The target is a DUF3606 domain-containing protein from Azospirillum.

Target sequence: MEHDDMTKKKGGELEIIARQFGFARDQLSAVADRMERAGFGDLAGEVRLLAGSAQFFLGEFERERGNAPTVEA

Starting antibody Fv, with heavy (HC) and light (LC) chains each numbered sequentially: VH: QVQLQESGPGLVKPSETLSLTCTVSGYDSRRLALWGWIRQPPGKGLEWIGSILTLGITFYNPSLKTRVTISVDTSKNQFSLKLSSVTAADTAVYYCARVKQYWNLGGRHLVAYFDIWGQGTMVTVSS VL: QSALTQPPSASGSPGQSVTISCTGTSSNIGGGAYVSWYQQHPGKAPKLMIYEDSKRASGVPDRFSGSKSGNTASLTVSGLQAEDEADYYCSSIDSSNNAVFGGGTKLTVL

In silico complex, binder last:
């Protein structure tokens, strides 16, 4: 497999990972909101910390991949 | 009624490691929480150093990351800061704090702020 | 250097209102990041006053209010009292999710 094809496939995979991080973050926040309404406010607060952590690591991932070499067209 | 108190040596020699402990009271150590370290040089502003989740996951300020280790000991309700290779620029009041961090789904932004602070401890780096 | 810009000082007379600005960039406040505000009396730890731009922390009187527009957040202290004399810091999250602070504003009550 040529170097440029491998680099393009890696770039597409990195975008998928970023989107999946975003979905996980959003679902944890949504679950926490539902837990709070159902009377599990303390545990909902802990789940919100997990959602915040997911966003933090998504930011770390985005920063690291922004420094990766770009694929030439 | 969560309370935080910093402890550790007030004087550290250049090139050595600054080591501080924050003792947490009024909180169930089995519950997930996020704890942070912030510093303030004399007469200057605040700088976030890093934060740690109860389970040991750490978040570091990139400008300090190579010199910082934050750890937690849930059996003692404590978390700690080590800052290696210190210089006079590391002279500051060091605060521990509880961090509130969450994803605001409607606003689609991370929220983070420090809602409970320790009293602070002065650390001077001097020969 | 501070990621967020505050005036170094502000002042007002008892009973008046003072507004302290906190100006960021598109990588933080201008990108929609939330702002928190801290009060610090001399020799004391900071105390959270405002979070999520405009929400008051527990026990903070409603004469403290926060707002945000564009790149600028504002803390307004109305009905100034002597105990409001302190340093005030804004804080936000940058595009890399790091906590950043303003340089601080010394508020003097005349």
């Amino acid at each position: 497999m040529e170097h440029d094809d491998m680099t393009k496939k890696k770039g597409g995979e990195l975008e998928i990972i970023a989107r999946q991080f975003g979905f996980a973050r959003d679902q944890l926040s949504a679950v926490a909101d539902r837990m709070e309404r159902a009377g599990f406010g303390d545990l909902a607060g802990e789940v919100r910390l997990l959602a915040g952590s997911a966003q933090f690591f998504l930011g770390e991932f985005e920063r690291e991949r922004g420094n990766a070499p770009t694929v030439e067209a | 009624q969560v309370q935080l108190q910093e402890s550790g040596p007030g004087l550290v020699k250049p090139s050595e490691t600054l080591s501080l402990t924050c003792t947490v009271s009024g909180y169930d150590s089995r519950r997930l929480a996020l704890w942070g370290w912030i510093r303030q040089p004399p007469g200057k502003g605040l700088e976030w150093i890093g934060s740690i989740l109860t389970l040991g996951i750490t978040f570091y300020n990139p400008s300090l990351k190579t010199r910082v280790t934050i750890s937690v000991d849930t059996s003692k309700n404590q978390f700690s800061l080590k800052l290696s290779s210190v210089t006079a620029a590391d002279t500051a009041v060091y605060y521990c704090a509880r961090v509130k961090q969450y994803w605001n789904l409607g606003g689609r932004h991370l929220v983070a702020y420090f809602d409970i602070w320790g009293q602070g401890t002065m650390v001077t780096v001097s020969s | 250097q501070s990621a967020l810009t505050q005036p170094p000082s502000a002042s007002g007379s008892p009973g008046q209102s003072v507004t302290i600005s906190c100006t960021g960039t598109s990588s933080n406040i201008g990108g929609g990041a939330y702002v928190s505000w801290y009060q610090q009396h001399p020799g004391k730890a900071p105390k959270l006053m405002i979070y999520e731009d405009s929400k008051r922390a527990s026990g903070v009187p409603d004469r403290f209010s926060g707002s945000k527009s564009g790149n600028t957040a504002s803390l307004t202290v109305s009905g100034l009292q002597a105990e409001d004399e302190a340093d005030y810091y804004c804080s936000s999250i940058d595009s890399s999710n790091n906590a950043v602070f303003g340089g601080g504003t010394k508020l003097t009550v005349l």

Nothing here rests on measurement; every structure and every effect on binding is predicted.

For the HC Q101M/Y102S/A112I variant, the predicted verdict is beneficial. All three positions lie in CDR-H3. M101 keeps the contact that glutamine makes with target G52 and adds S53, suggesting that a flexible, nonpolar chain suits this stretch of helix. S102 still meets target R48, while position 112 has no steady partner before or after. Elsewhere, HC W103 and L105 gain contact with target S29, HC F59 leaves target F57, and LC N97 loses its hold on target Q55 and F56. No substitution can be credited alone, and all three pass into the parent, the best design so far.

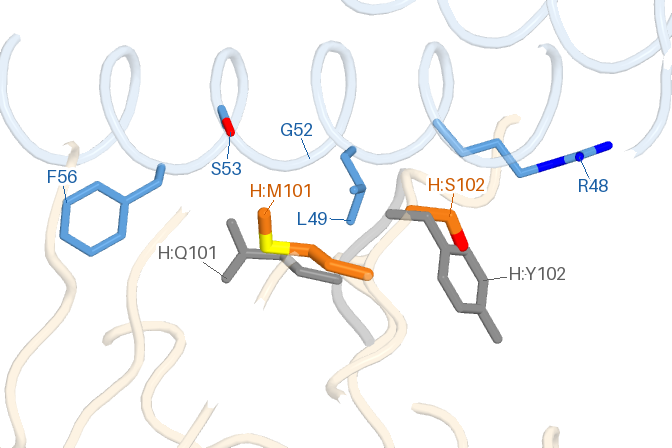
HC Q101M and Y102S beside target R48, L49, G52, S53 and F56, with old side chains gray, new ones orange and target residues blue. In every panel, a dashed line is a polar contact in that particular model; only those that persist from model to model count as bonds in the text.

HC L105V/R108P, compared with the parent, produces looser predicted binding. In CDR-H3, L105 lies against target D26, S29 and A30, and R108 forms a salt bridge with D26. The shorter valine only grazes S29, while proline gives up the bridge and brushes target Q55 and T70 to E72. HC W103 also loses its hydrogen bonds to target D26 and S29, so the loop as a whole appears less well seated. The parent stays.

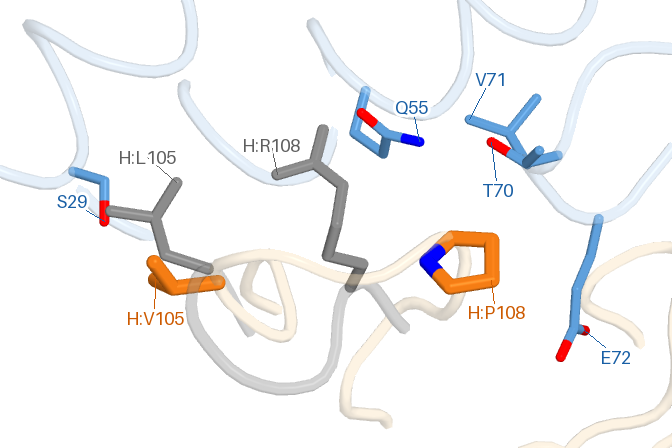
HC L105V and R108P near target S29, Q55, T70, V71 and E72, with the old binder overlaid on the new pose.

Following HC V99T, the target is expected to be bound about as well as by the parent. Both residues, at the base of CDR-H3, only skim target L49. Threonine has nearly the same branched shape as valine, which may explain the tolerance. HC F59 gains target S53 and HC L105 loses target S29 and A30, with no net advantage, so V99 is kept.

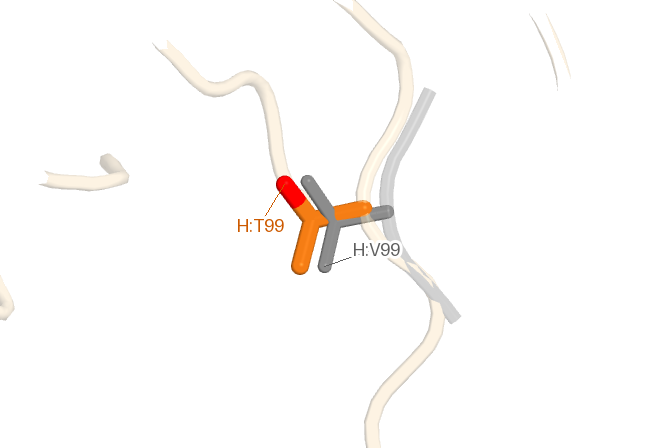
HC V99T, with no target residue near enough to be drawn.

In the HC L32N/R108Y variant, the modelled association is about as strong as in the parent. N32, in CDR-H1, keeps the backbone hydrogen bond to target E46 but gives up leucine's nonpolar contacts with L49 and L50. Y108 replaces the salt bridge with hydrogen bonds to target R25 and D26, and removes a positive charge from beside R25. HC M101 also picks up target L49, and LC N97 regains target F56. Either both substitutions are tolerated or their effects cancel, and neither is adopted.

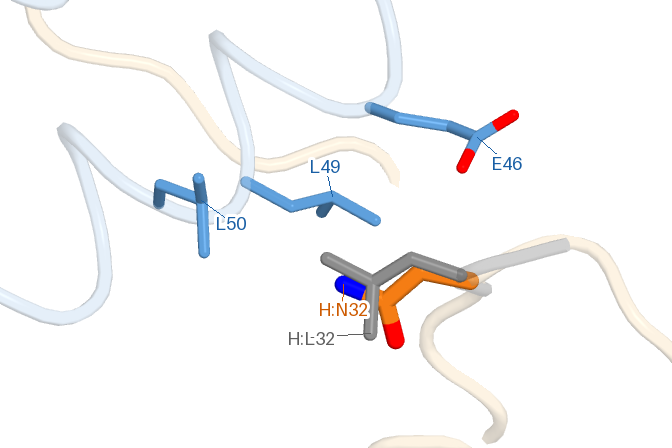
HC L32N beside target E46, L49 and L50.

The HC L34P/W103Y/L105M variant is predicted to be a much weaker binder than the parent. In the parent, L34 of CDR-H1 rests on target L49, and L105 covers D26, S29 and A30. W103 touches target R25, S29, A51 and Q55, with a hydrogen bond to D26 and another from its backbone to S29. The variant has no reliable pose, so its contacts cannot be read. Proline may distort the CDR-H1 backbone, and tyrosine may fill the tryptophan site poorly. All three substitutions are dropped.

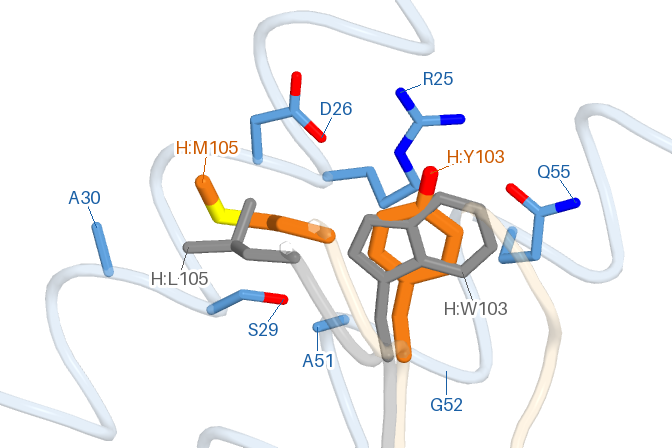
HC W103Y and L105M with target R25, D26, S29, A30, A51, G52 and Q55.

With HC V99M, the binder ranks below the parent in predicted affinity. Methionine loses valine's faint touch on target L49, too little to explain the result. Since threonine is tolerated here, the base of the loop may need a compact, branched residue for its own packing. V99 remains.

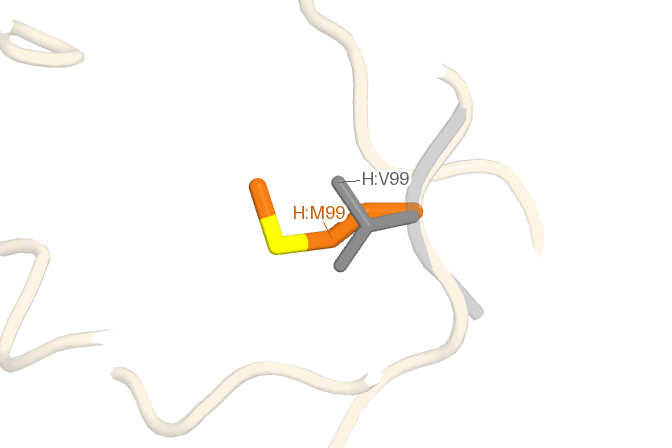
HC V99M, with no target residue within drawing range.

The computed verdict on HC R31K/F59I is favorable. In CDR-H1, K31 stays against target E46 but lacks arginine's salt bridge to it. In CDR-H2, I59 meets target F56 just as phenylalanine does, and elsewhere HC M101 gains target L49. That added nonpolar contact may help, but the contacts do not clearly account for the gain or assign it to either substitution. Both enter the parent.

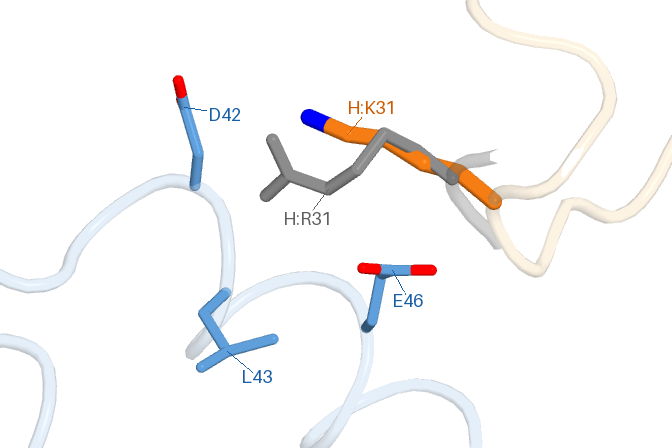
HC R31K beside target D42, L43 and E46.

Relative to the parent, HC L53G/W103M gives far looser predicted binding. Glycine removes the CDR-H2 side chain that rests on target L49. Methionine has neither the broad ring that tryptophan spreads between target R25 and Q55 nor a side-chain donor for D26. No dependable pose emerges, so either loss could be responsible, and the variant is set aside.

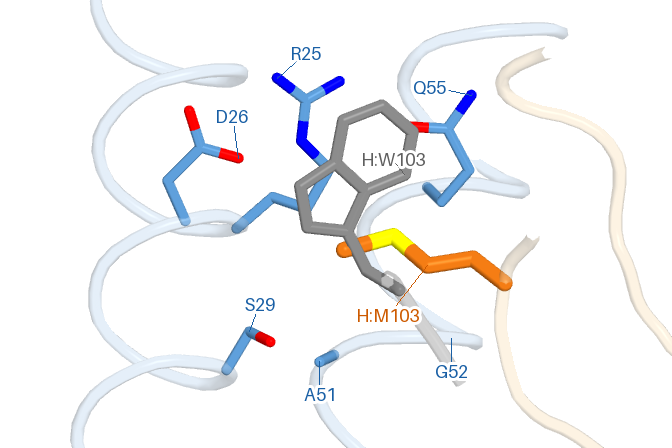
HC W103M with target R25, D26, S29, A51, G52 and Q55.

After HC L32I/M101I, the target is expected to be bound far less well than by the parent. There, L32 contacts target L49 and L50 and hydrogen bonds through its backbone to E46, while M101 lies along L49, G52 and S53. Isoleucine is also nonpolar, but it branches next to the backbone and may not fit one or both sites. With no trustworthy pose, this remains an inference. The parent is unchanged.

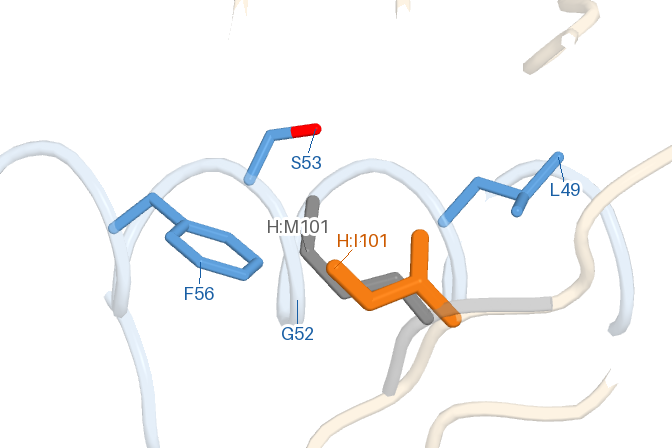
HC M101I beside target L49, G52, S53 and F56.

In the HC W103Y/L105A/R108G variant, the predicted association is much weaker than in the parent. Y103 still touches target R25, A51 and Q55 and forms a hydrogen bond to R25, but the bonds to D26 and S29 are gone. A105 makes no lasting contact, and G108 only brushes target Q55. All three residues thus let go of D26, and a new contact between HC L110 and target F56 evidently cannot compensate. None is retained.

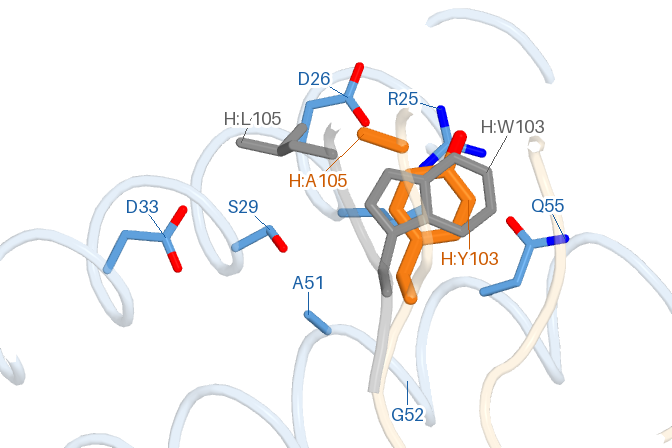
HC W103Y and L105A with target R25, D26, S29, D33, A51, G52 and Q55.

The HC I59Y variant, built from the parent, is predicted to be the stronger binder. Both side chains lie against target F56, and no new partner appears. The gain belongs to this substitution alone and may reflect a better fit of one aromatic ring against another, although the contacts do not establish that. Y59 joins the parent.

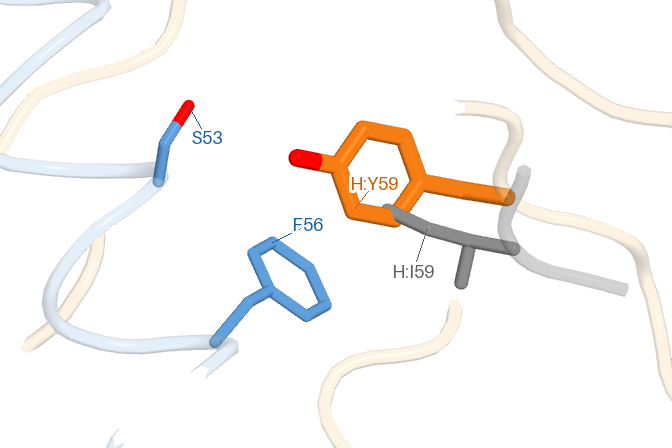
HC I59Y beside target S53 and F56.

With HC I57L/Y59V, the binder is expected to rank below the parent. In CDR-H2, position 57 still meets target F57, and position 59 still meets target F56. Valine offers much less surface than tyrosine, a plausible cause given the preference for tyrosine over isoleucine, though L57 may contribute. Both substitutions are discarded.

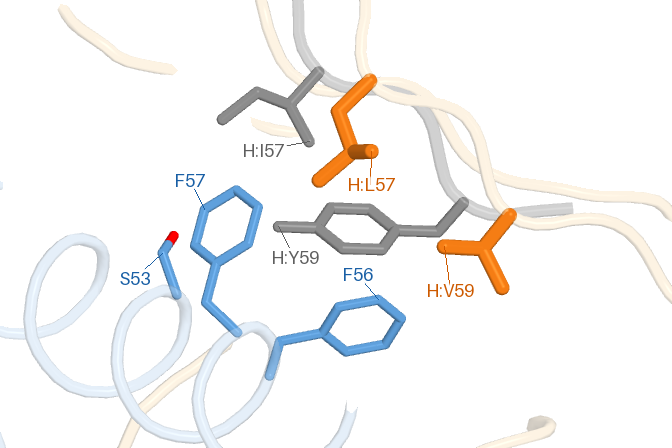
HC I57L and Y59V beside target S53, F56 and F57.

For HC L53N/Y59Q, the predicted verdict is strongly detrimental. N53 loses leucine's contact with target L49, while Q59 remains against target F56. Polar amides are probably poor partners for these two nonpolar side chains, since burying an amide costs it hydrogen bonds to water. The parent stands.

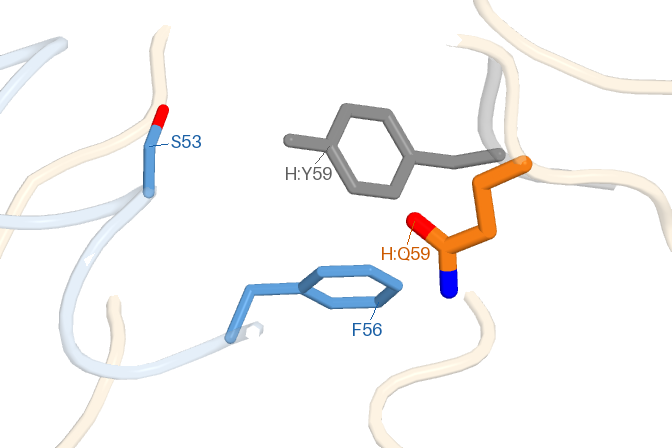
HC Y59Q beside target S53 and F56.

HC L53N/R108I, set against the parent, produces much looser modelled binding. N53 again fails to hold target L49, and I108 loses the salt bridge to target D26 without finding another partner. Unlike the tyrosine tried earlier, isoleucine cannot supply hydrogen bonds in its place. The recurrence of L53N in two large losses points to a role for the leucine, without isolating it. Neither substitution is kept.

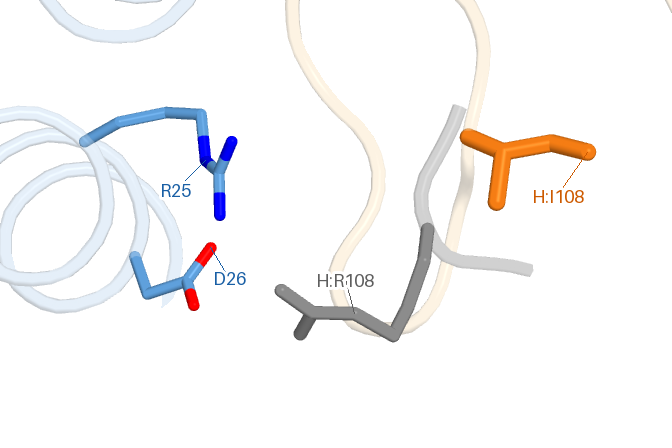
HC R108I beside target R25 and D26.

Following HC L32G/S102D, predicted binding falls far short of the parent's. G32 keeps the backbone hydrogen bond to target E46 but loses the side-chain contacts with E46, L49 and L50. HC K31 also leaves target E46, and HC L105 leaves target S29. New polar contacts do not rescue the variant: D102 forms a salt bridge with target R48, HC Y59 a hydrogen bond with target S53, and HC K65 a salt bridge with target E60. Because the N32 variant tolerates losing L49 and L50, the cause may instead be glycine's flexibility, the lost packing on E46 or the aspartate itself. The parent is retained.

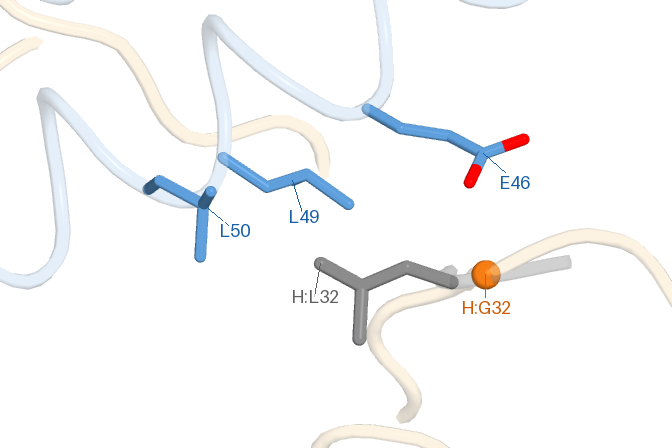
HC L32G beside target E46, L49 and L50.

In the HC Y59R variant, the computed association is weaker than in the parent. Arginine still reaches target F56, but neighboring HC L53 loses target L49. A long, charged side chain seems to serve this nonpolar patch less well than the tyrosine ring, and Y59 stays.

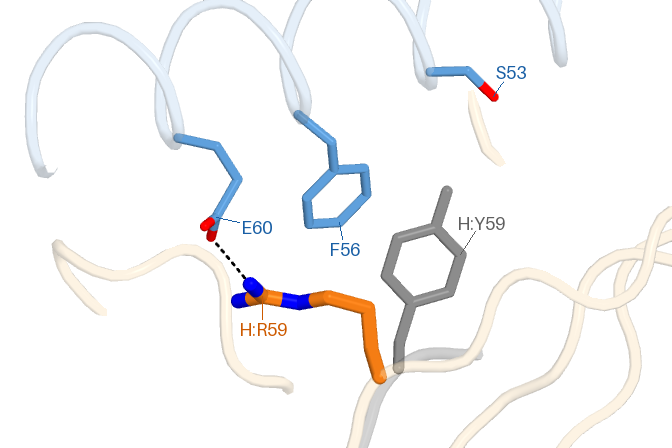
HC Y59R beside target S53, F56 and E60.

The HC A33L/Y59N/S102R variant is predicted to be by far the weaker binder beside the parent. L33, in CDR-H1, loses alanine's slight touch on target L49. N59 sets a small amide against target F56, and R102 brings a positive charge close to target R48. HC L53 also trades target L49 for F56, and HC L105 loses target S29. Charge repulsion and poorer nonpolar packing may both contribute, and the variant is not taken forward.

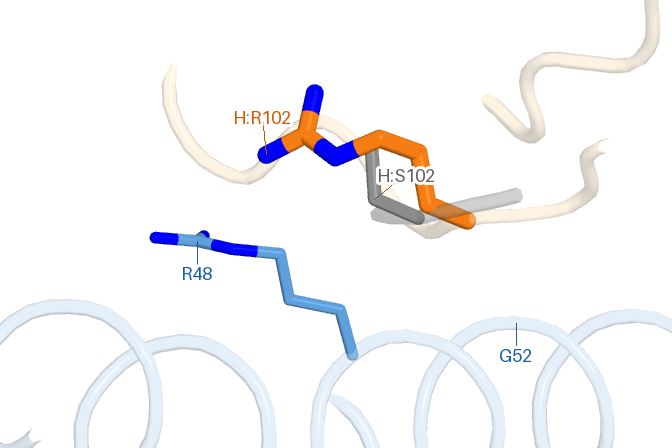
HC S102R beside target R48 and G52.

The best design overall is therefore the I59Y variant, which differs from the start by HC R31K/F59Y/Q101M/Y102S/A112I. It is predicted to bind far better than the starting antibody, with moderate confidence in the interface. In its final model, HC K31 forms a salt bridge with target D42, and HC I112 reaches target F56.

Final sequence: VH: QVQLQESGPGLVKPSETLSLTCTVSGYDSRKLALWGWIRQPPGKGLEWIGSILTLGITYYNPSLKTRVTISVDTSKNQFSLKLSSVTAADTAVYYCARVKMSWNLGGRHLVIYFDIWGQGTMVTVSS VL: QSALTQPPSASGSPGQSVTISCTGTSSNIGGGAYVSWYQQHPGKAPKLMIYEDSKRASGVPDRFSGSKSGNTASLTVSGLQAEDEADYYCSSIDSSNNAVFGGGTKLTVL

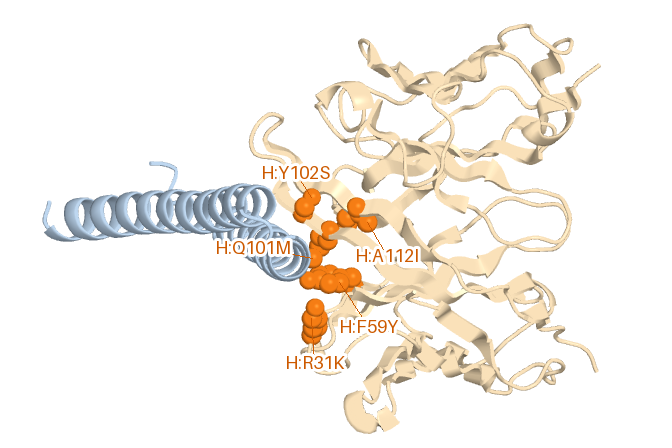
The whole final complex, with the target pale blue, the binder pale orange and side chains that differ from the start as orange spheres.

The predictions favor a binder that covers the target's nonpolar helical surface while holding D26 with polar contacts. Target L49 and L50 are met by leucines at HC 32, 34 and 53, and target G52 and S53 by the flexible HC M101. Target F56 favors tyrosine at HC 59 over isoleucine or arginine, and is also contacted by HC M101, L110, I112 and LC N97, while HC I57 covers target F57. Around target R25, D26 and S29, the favored arrangement is tryptophan at HC 103, leucine at 105 and a hydrogen-bond donor at 108, either arginine or perhaps tyrosine. HC 99 suits a compact, branched residue, and the best design has a small, neutral serine at HC 102 and a lysine at HC 31, facing target D42 and E46.

The predictions disfavor replacing HC W103, shortening HC L105, putting glycine or asparagine at HC 53, or placing small or charged residues at HC 59. Glycine or isoleucine at HC 32, proline at 34, isoleucine at 101 and either charge at 102 also warrant caution. Most of these warnings come from combined substitutions, so individual blame is uncertain, but they suggest preserving the close fit of the loops before adding salt bridges.